The target, the toxin HicA from Bacillota: MGKLEKLLQKIINNPNHVKFEELDKILTRSGFKRRQPRKGSSHYVYKKGDRILTVPFHEPHIKAHYVKEAILALEGVMDDE

The starting antibody Fv: VH: QVQLQESGPGLVKPSETLSLTCTVSGFSVSQRDWHWVRQAPGKGLEWLGVITHDGKTYYNTPFTSRLTISVDTSKNQFSLKLSSVTAADTAVYYCAREKLNRFDHWGQGTLVTVSS VL: EIVLTQSPDFQSVTPKEKVTITCRASQSIYIFVHWYQQKPDQSPKLLIKHMRILASGIPSRFSGSGSGTDFTLTINSLEAEDAATYYCQQNRNGTVTFGQGTKLEIK

Folding the sequences together gives this model.
Amino acid sequence: MGKLEKLLQKIINNPNHVKFEELDKILTRSGFKRRQPRKGSSHYVYKKGDRILTVPFHEPHIKAHYVKEAILALEGVMDDE
Amino acid sequence: QVQLQESGPGLVKPSETLSLTCTVSGFSVSQRDWHWVRQAPGKGLEWLGVITHDGKTYYNTPFTSRLTISVDTSKNQFSLKLSSVTAADTAVYYCAREKLNRFDHWGQGTLVTVSS
Amino acid sequence: EIVLTQSPDFQSVTPKEKVTITCRASQSIYIFVHWYQQKPDQSPKLLIKHMRILASGIPSRFSGSGSGTDFTLTINSLEAEDAATYYCQQNRNGTVTFGQGTKLEIK
């Protein structure tokens, strides 16, 4: 677990400074499957079982609201293990 | 099946040092951050301090001059020493494991009474 | 230091009713509040983590909400076994603080 938990701890510690690549990494390593956005959208969709997250691409950092939702989903995934 | 168990003297005289040990089973003490929390009779929870997985310690401000937390990896234990105790230090003392900023496992607690 | 202030300190409650307990932080802790239940003569037990995620084995009548500085623990349809003291906790900036506790007793 150590690597995924460390990544989650990092985004918990600084939720306003999370890059898309960082969030994508932890979501995909946690077993979410990413779908590409539809044309004209910056919204990436991540799915694992019944869990669905939508994460709009944004630079330099993902907006904190979406980081919050990702943290909550990842806590649920880690509890299932 | 992580388990934490506090041990140590239940009675300590004023001005002496309160010394407790938390024995960890089912998990390596070197792999997480470990905390001491206490609760005076009829009162709320009070955080004392932490020893991190990399050996650093952080203490709650009122205790910085009196508190030492240490780890013994060979025994899979971590310990509390609180010097110069008074009756105000009478409390149930808990050890706790941190996971992602909260405490997922607690010891049963041990009452320490400070009395002459 | 981030101070957590709970309300109420004490509440006498009737089974089957909805109970709400609040926790207010002196500065924003975003969603990083955790809740514990402590029954008489027992250690605290983790109830809710990160504002709304139930810990393993916690019944669904418990829920959490809030963000920033204002957080709520809700018990929908209180049961007698829920008589306990409840604490909120935070751990931002390297220090841990707990709320002062909210004691629930059954009428």

The site was largely helical. On the target, Leu8, Ile12, Pro15, Ile71 and Leu72 offered nonpolar surface, accompanied by Gln9, Lys68 and the acidic Glu5, Glu69, Glu75 and Asp79. The heavy chain (HC) mainly met Glu5, Leu8 and Gln9, while the light chain (LC) covered the rest.

Antibody residues are marked HC or LC and numbered sequentially along each chain; unmarked residues belong to the target. All structures and changes in binding described here were computed, not measured.

## Mutant 1: HC Arg32Ala, HC Leu100Val

The predicted outcome of these replacements was a large loss of binding, with no reliable complex. HC Arg32 had formed a salt bridge with Glu5, and HC Leu100 had rested against Glu5, Leu8 and Gln9. Alanine removed the charge and valine shortened the reach, but their effects could not be separated.

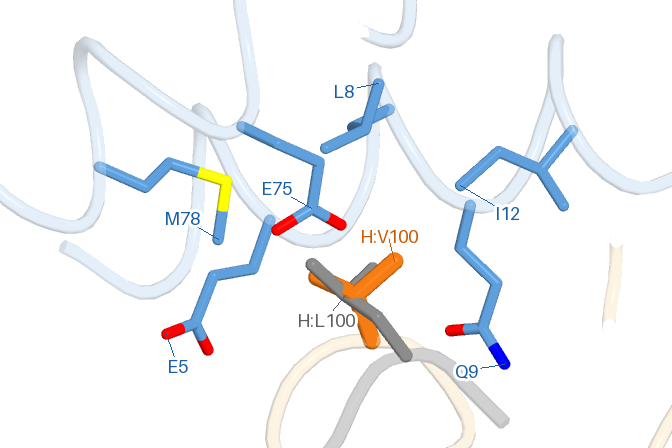
HC Leu100Val, with the old side chain gray, the new one orange, and target residues including Glu5, Leu8 and Gln9 blue. In every panel, a dashed line is a polar contact in that particular model; some don't hold up in repeat predictions, and the text doesn't count them.

## Mutant 2: LC Lys49Asn, LC Arg52Met, LC Ile53Ser

What this trio did was sharply reduce predicted binding, leaving the antibody's placement uncertain. LC Lys49, in the framework, had paired with Glu75 and Asp79, and LC Arg52 with Glu69, while LC Ile53 had covered Leu72 and Glu75. Giving up two positive charges beside so acidic a surface was probably costly.

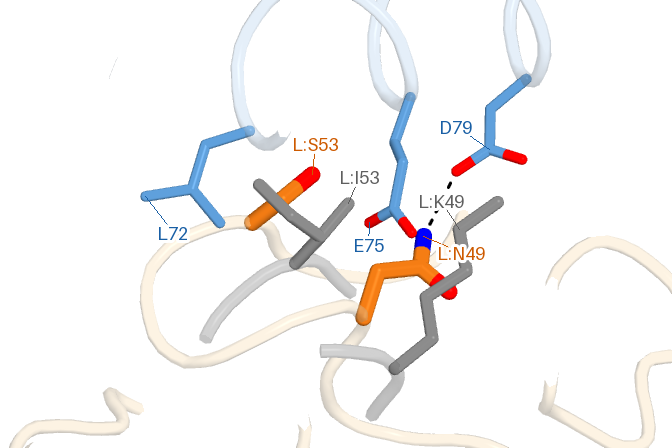
LC Lys49Asn and LC Ile53Ser with Leu72, Glu75 and Asp79.

## Mutant 3: LC Phe32Gly

The model suggested that this CDR-L1 replacement left affinity about where it was. The ring had touched Ile12, Pro15 and Ile71; glycine made no lasting contact, and LC Ile31 also let go of Lys68 and Leu72. The contacts did not explain this tolerance. The starting Fv remained the working design.

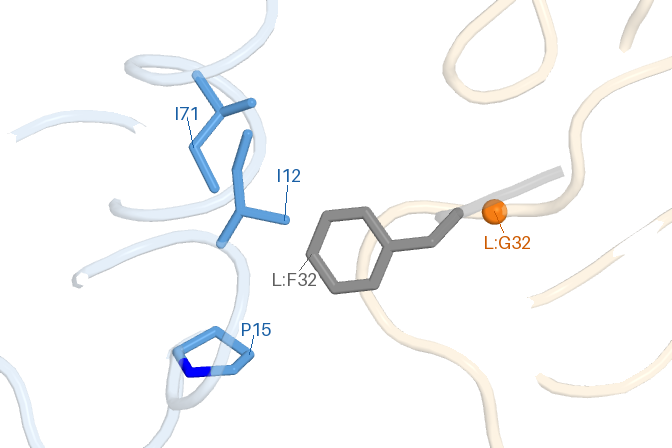
LC Phe32Gly with Ile12, Pro15 and Ile71.

## Mutant 4: HC Leu100Lys, LC Phe32Leu, LC Ile53Val

Against the target, this form was predicted to perform far worse than the working design, and it gave no dependable structure. Both LC replacements trimmed nonpolar side chains at the interface. Lysine brought a charge to the position facing Leu8, a plausible penalty, though one never tested alone.

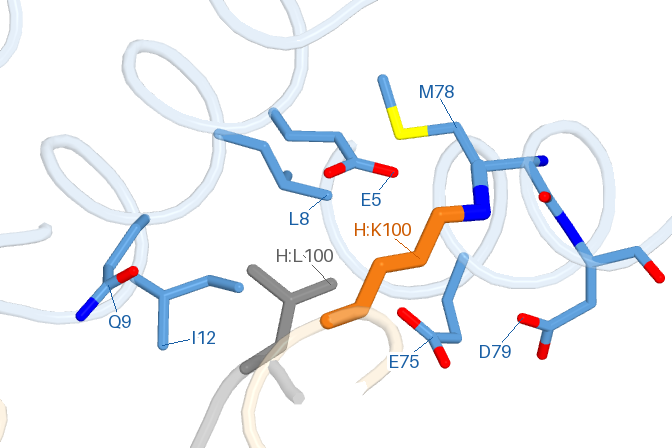
HC Leu100Lys with Glu5, Leu8, Gln9 and Ile12.

## Mutant 5: HC Lys99Glu

Predicted binding with HC Lys99Glu worsened greatly, and the complex could not be modelled with confidence. This CDR-H3 lysine had lain against Glu5, so reversing its charge probably set two carboxylates against each other.

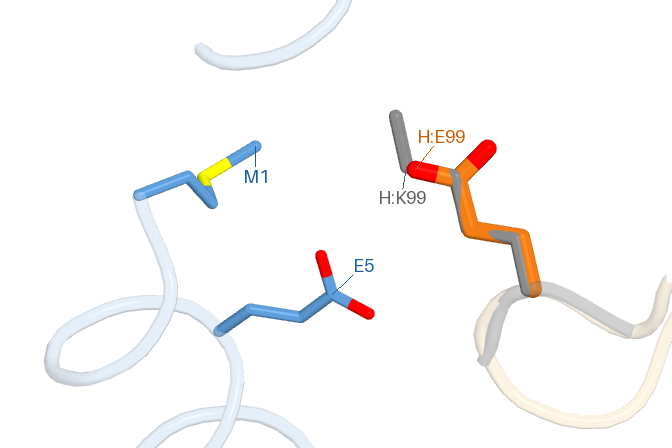
HC Lys99Glu, laid onto the earlier design's pose, with Met1 and Glu5.

## Mutant 6: LC Tyr30Leu, LC Ile31Phe

The computed outcome of this pair was a gain in binding. LC Leu30 kept the tyrosine's contact with Pro15 but gave up Lys68 and Ala64, including a hydrogen bond to the Ala64 backbone. LC Phe31 retained Lys68 and Leu72 and also reached Ile71. The ring's wider nonpolar coverage may have outweighed the losses. Both replacements entered the working design.

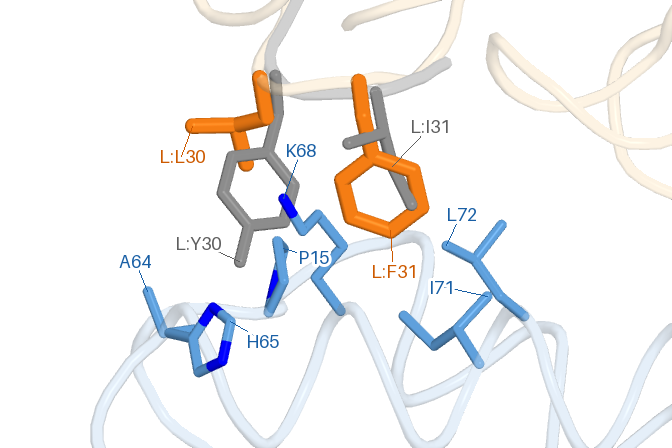
LC Tyr30Leu and LC Ile31Phe with Pro15, Ala64, Lys68, Ile71 and Leu72.

## Mutant 7: HC His53Tyr, HC Leu100Phe

What these replacements did was reduce modelled binding. HC Tyr53, in CDR-H2, grazed Met1 and Lys6, where histidine had made no stable contact. HC Phe100 kept the leucine's partners and added Glu75, but HC Lys99 lost Glu5. The larger ring may have disturbed the fit of CDR-H3.

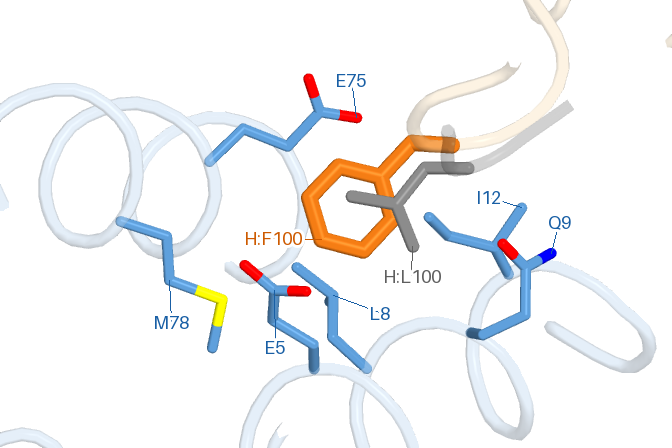
HC Leu100Phe with Glu5, Leu8, Ile12 and Glu75.

## Mutant 8: LC Leu30Ile, LC Ile53Ala

The model suggested that this pair left affinity lower than before. LC Ile30 kept Pro15 and hydrogen-bonded through its backbone to Lys68, but LC Ala53 scarcely reached Leu72, which isoleucine had covered. LC Phe31 also shifted from Lys68 and Ile71 to Pro15. Thinner packing along that helix was a likely cause.

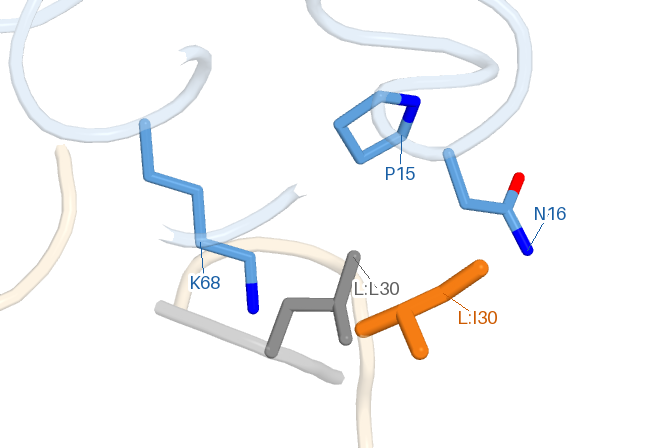
LC Leu30Ile with Pro15, Asn16 and Lys68.

## Mutant 9: HC Gln31Glu, HC Lys99Arg, LC Phe32Gly

This form was predicted to bind the target better than the working design, and took its place. HC Glu31 hydrogen-bonded to the backbone of Met1, a residue glutamine had only brushed. HC Arg99 added a salt bridge to the existing contact with Glu5, as suits a guanidinium group facing a carboxylate. LC Gly32 again shed the ring's contacts, while LC Phe31 gained Ile12 and lost Leu72. The new polar bonds plausibly helped, but no single replacement could be credited.

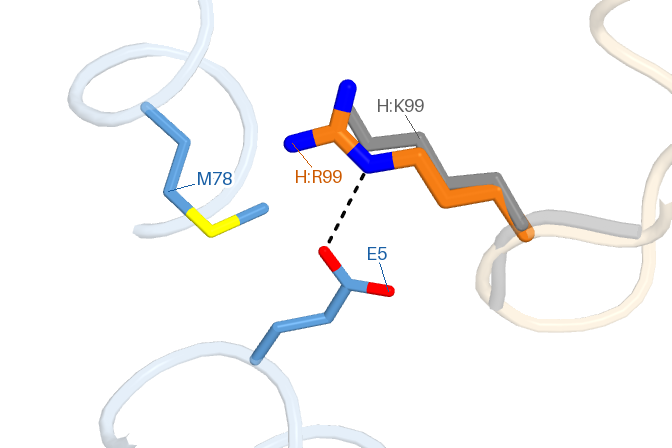
HC Lys99Arg with Glu5 and Met78.

## Mutant 10: HC Leu100Phe

Computed binding with HC Leu100Phe alone worsened sharply, and no trustworthy arrangement emerged. Leucine had fitted against Glu5, Leu8, Gln9 and Ile12, along one face of a helix. A broad, rigid ring apparently suited that surface less well.

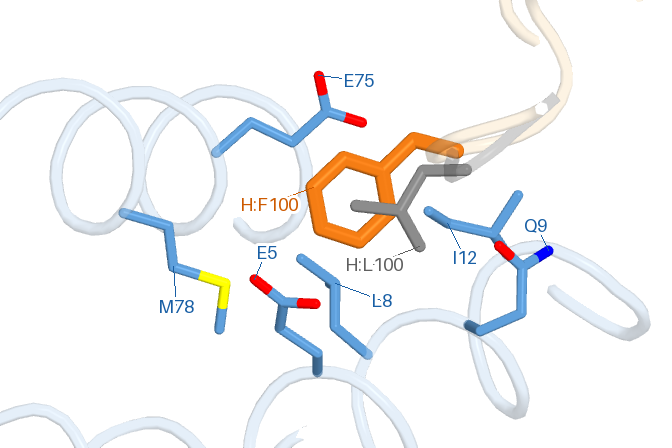
HC Leu100Phe with Glu5, Leu8, Gln9 and Ile12.

## Mutant 11: HC Asn101Met, LC Phe31Trp, LC Leu54Tyr

The outcome of these replacements was a large predicted loss of binding, without a well-defined complex. Methionine lacked the amide of HC Asn101, which had hydrogen-bonded to Gln9. Tryptophan may have crowded the place LC Phe31 occupied among Ile12, Pro15, Lys68 and Ile71. LC Leu54 had only skimmed Asp79.

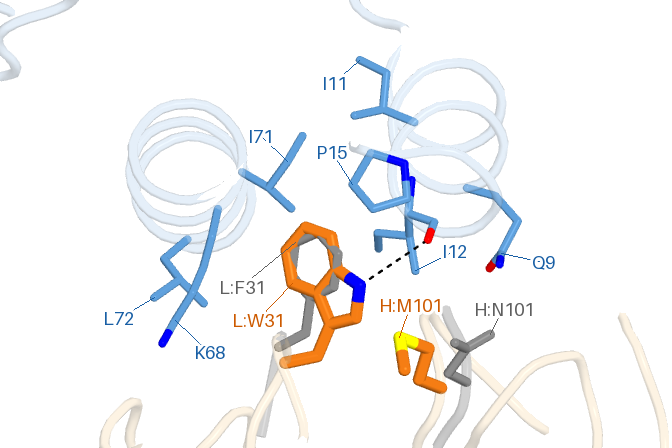
LC Phe31Trp and HC Asn101Met with Gln9, Ile12, Pro15, Lys68 and Ile71.

## Mutant 12: HC His53Tyr

What HC His53Tyr did on its own was reduce predicted binding. Tyrosine made a glancing contact with Met1, where histidine had had no steady partner, and LC Ile53 lost Glu75. These small differences did not clearly explain the decline.

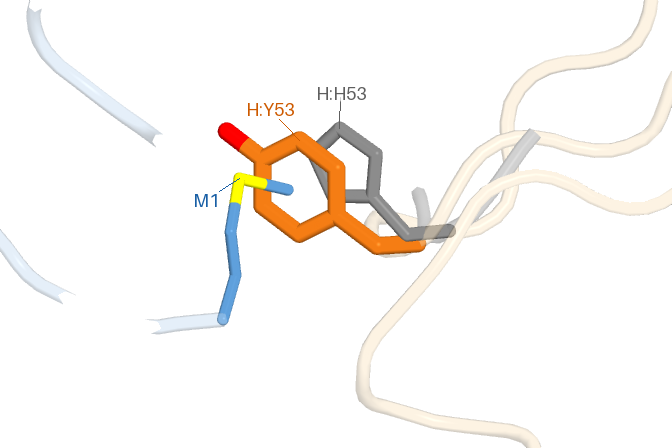
HC His53Tyr with Met1.

## Mutant 13: LC Phe31Ile, LC Ile53Lys

The model suggested that these replacements left affinity far lower. Of the ring's partners, Ile12, Pro15, Lys68 and Ile71, LC Ile31 kept only Pro15. LC Lys53 traded packing against Leu72 and Glu75 for a salt bridge with Asp79. The ion pair apparently could not repay the lost nonpolar contact.

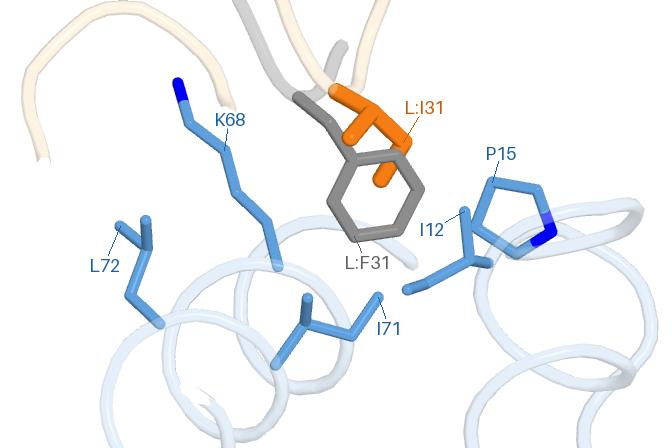
LC Phe31Ile with Ile12, Pro15, Lys68 and Ile71.

## Mutant 14: LC His50Phe

Against the target, the LC His50Phe form performed better in the model than the working design. This CDR-L2 histidine had touched Leu72 and Glu75 and hydrogen-bonded to the latter. Phenylalanine lost the bond, kept both contacts and reached Ile12, suggesting that nonpolar coverage mattered more here. Nearby, LC Lys49 exchanged Asp79 for Asp80, and HC Arg99 bonded to the Asp79 backbone. The replacement was kept.

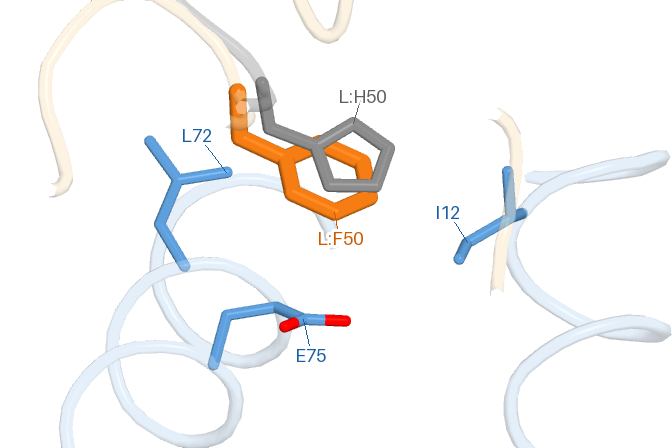
LC His50Phe with Ile12, Leu72 and Glu75.

## Mutant 15: HC Leu100Phe

Predicted binding with HC Leu100Phe worsened in this background too. The ring gained Glu5 but lost the leucine's contact with Met78, and LC Phe50 parted from Ile12. Extra bulk may have upset the way both chains shared Ile12.

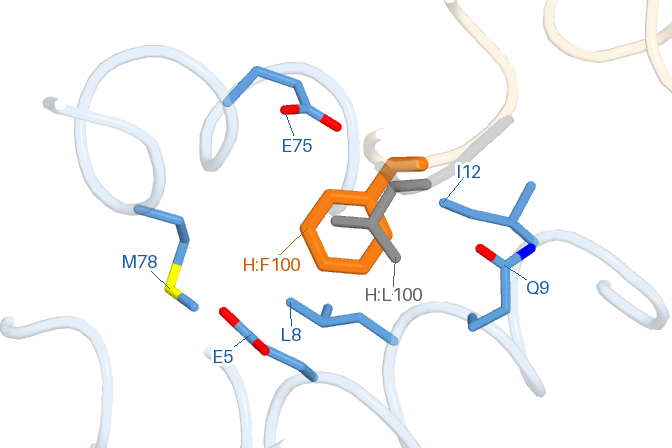
HC Leu100Phe with Glu5, Leu8, Ile12 and Met78.

## Mutant 16: HC His53Tyr, HC Leu100Phe, LC Ile53Ala

The modelled outcome of this combination was a large loss of binding. HC Tyr53 added Lys6 to the Met1 contact that histidine now made, and HC Phe100 exchanged Met78 for Glu5 and Val77. LC Ala53 abandoned Leu72, Glu75 and Gly76, merely brushing Met78. Each had appeared in an unfavorable mutant before, and their costs may have accumulated.

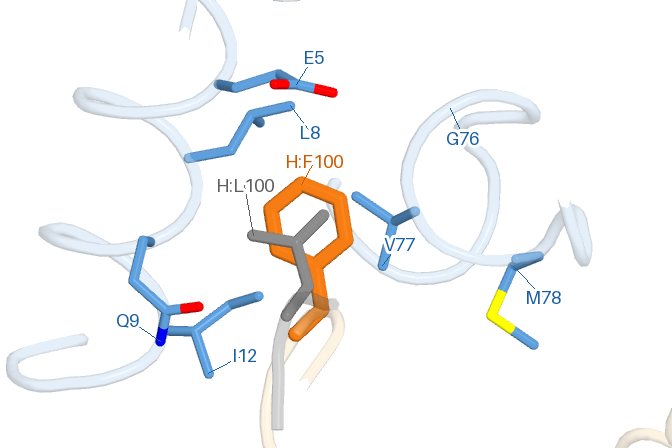
HC Leu100Phe with Glu5, Leu8, Val77 and Met78.

## Mutant 17: LC Leu30Ile

What LC Leu30Ile did, essentially, was leave predicted binding as it was. Isoleucine kept Pro15 and Lys68 and added Ala64, so the two isomers seemed interchangeable here. The working design retained leucine.

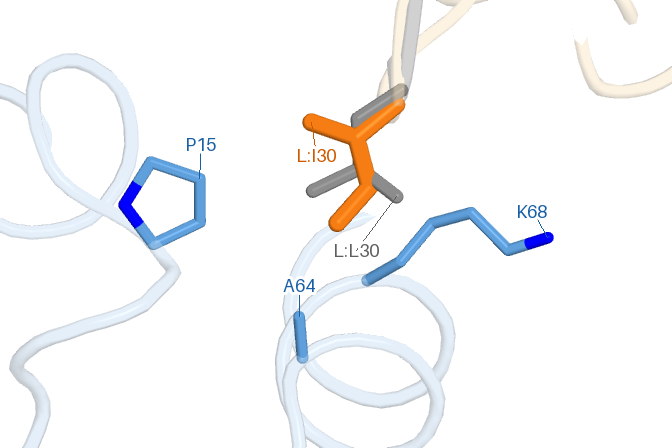
LC Leu30Ile with Pro15, Ala64 and Lys68.

## Mutant 18: LC Leu30Glu

The model suggested that LC Leu30Glu left affinity lower than before. Glutamate still lay against Pro15 and Lys68 but formed no salt bridge with the lysine, and LC Arg52 lost Leu72. Partly withdrawing an unpaired charge from water was a likely cost.

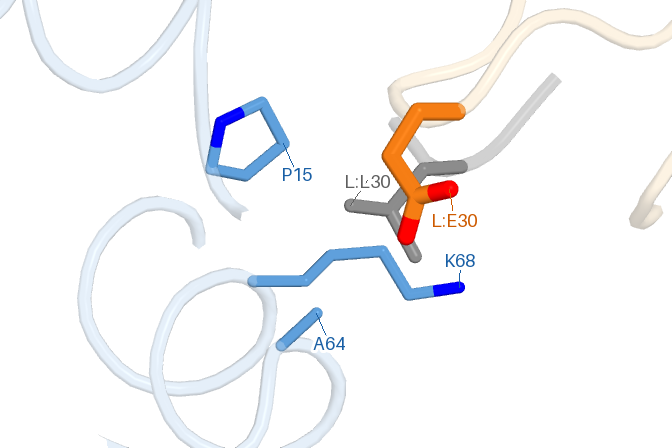
LC Leu30Glu with Pro15, Ala64 and Lys68.

## The final design

The best design overall was mutant 14: VH: QVQLQESGPGLVKPSETLSLTCTVSGFSVSERDWHWVRQAPGKGLEWLGVITHDGKTYYNTPFTSRLTISVDTSKNQFSLKLSSVTAADTAVYYCARERLNRFDHWGQGTLVTVSS VL: EIVLTQSPDFQSVTPKEKVTITCRASQSILFGVHWYQQKPDQSPKLLIKFMRILASGIPSRFSGSGSGTDFTLTINSLEAEDAATYYCQQNRNGTVTFGQGTKLEIK

It carried HC Gln31Glu, HC Lys99Arg, LC Tyr30Leu, LC Ile31Phe, LC Phe32Gly and LC His50Phe. Its interface was confidently modelled, and its predicted binding was far better than that of the starting Fv.

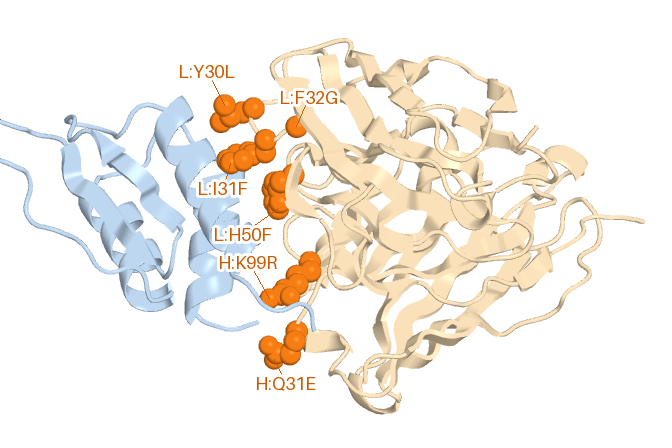
The final complex, with the target pale blue, the antibody pale orange, and side chains that differ from the start as orange spheres.

The predictions favored well-fitted nonpolar side chains over the helices: phenylalanine at LC 31 and LC 50, both touching Ile12, leucine at HC 100 against Leu8, isoleucine at LC 53 against Leu72, and leucine or isoleucine at LC 30 beside Pro15. The ring at LC 32 was dispensable.

Around this core they favored positive charges facing the target's acids, most clearly at HC 99 opposite Glu5. HC Arg32, HC Arg97, HC Arg102, LC Lys49 and LC Arg52 supplied further salt bridges, and HC Glu31 and HC Asn101 hydrogen bonds, though none was tested alone. The predictions disfavored glutamate at HC 99 or LC 30, phenylalanine at HC 100 and tyrosine at HC 53, as well as combinations that removed basic side chains or shrank LC 31 or LC 53.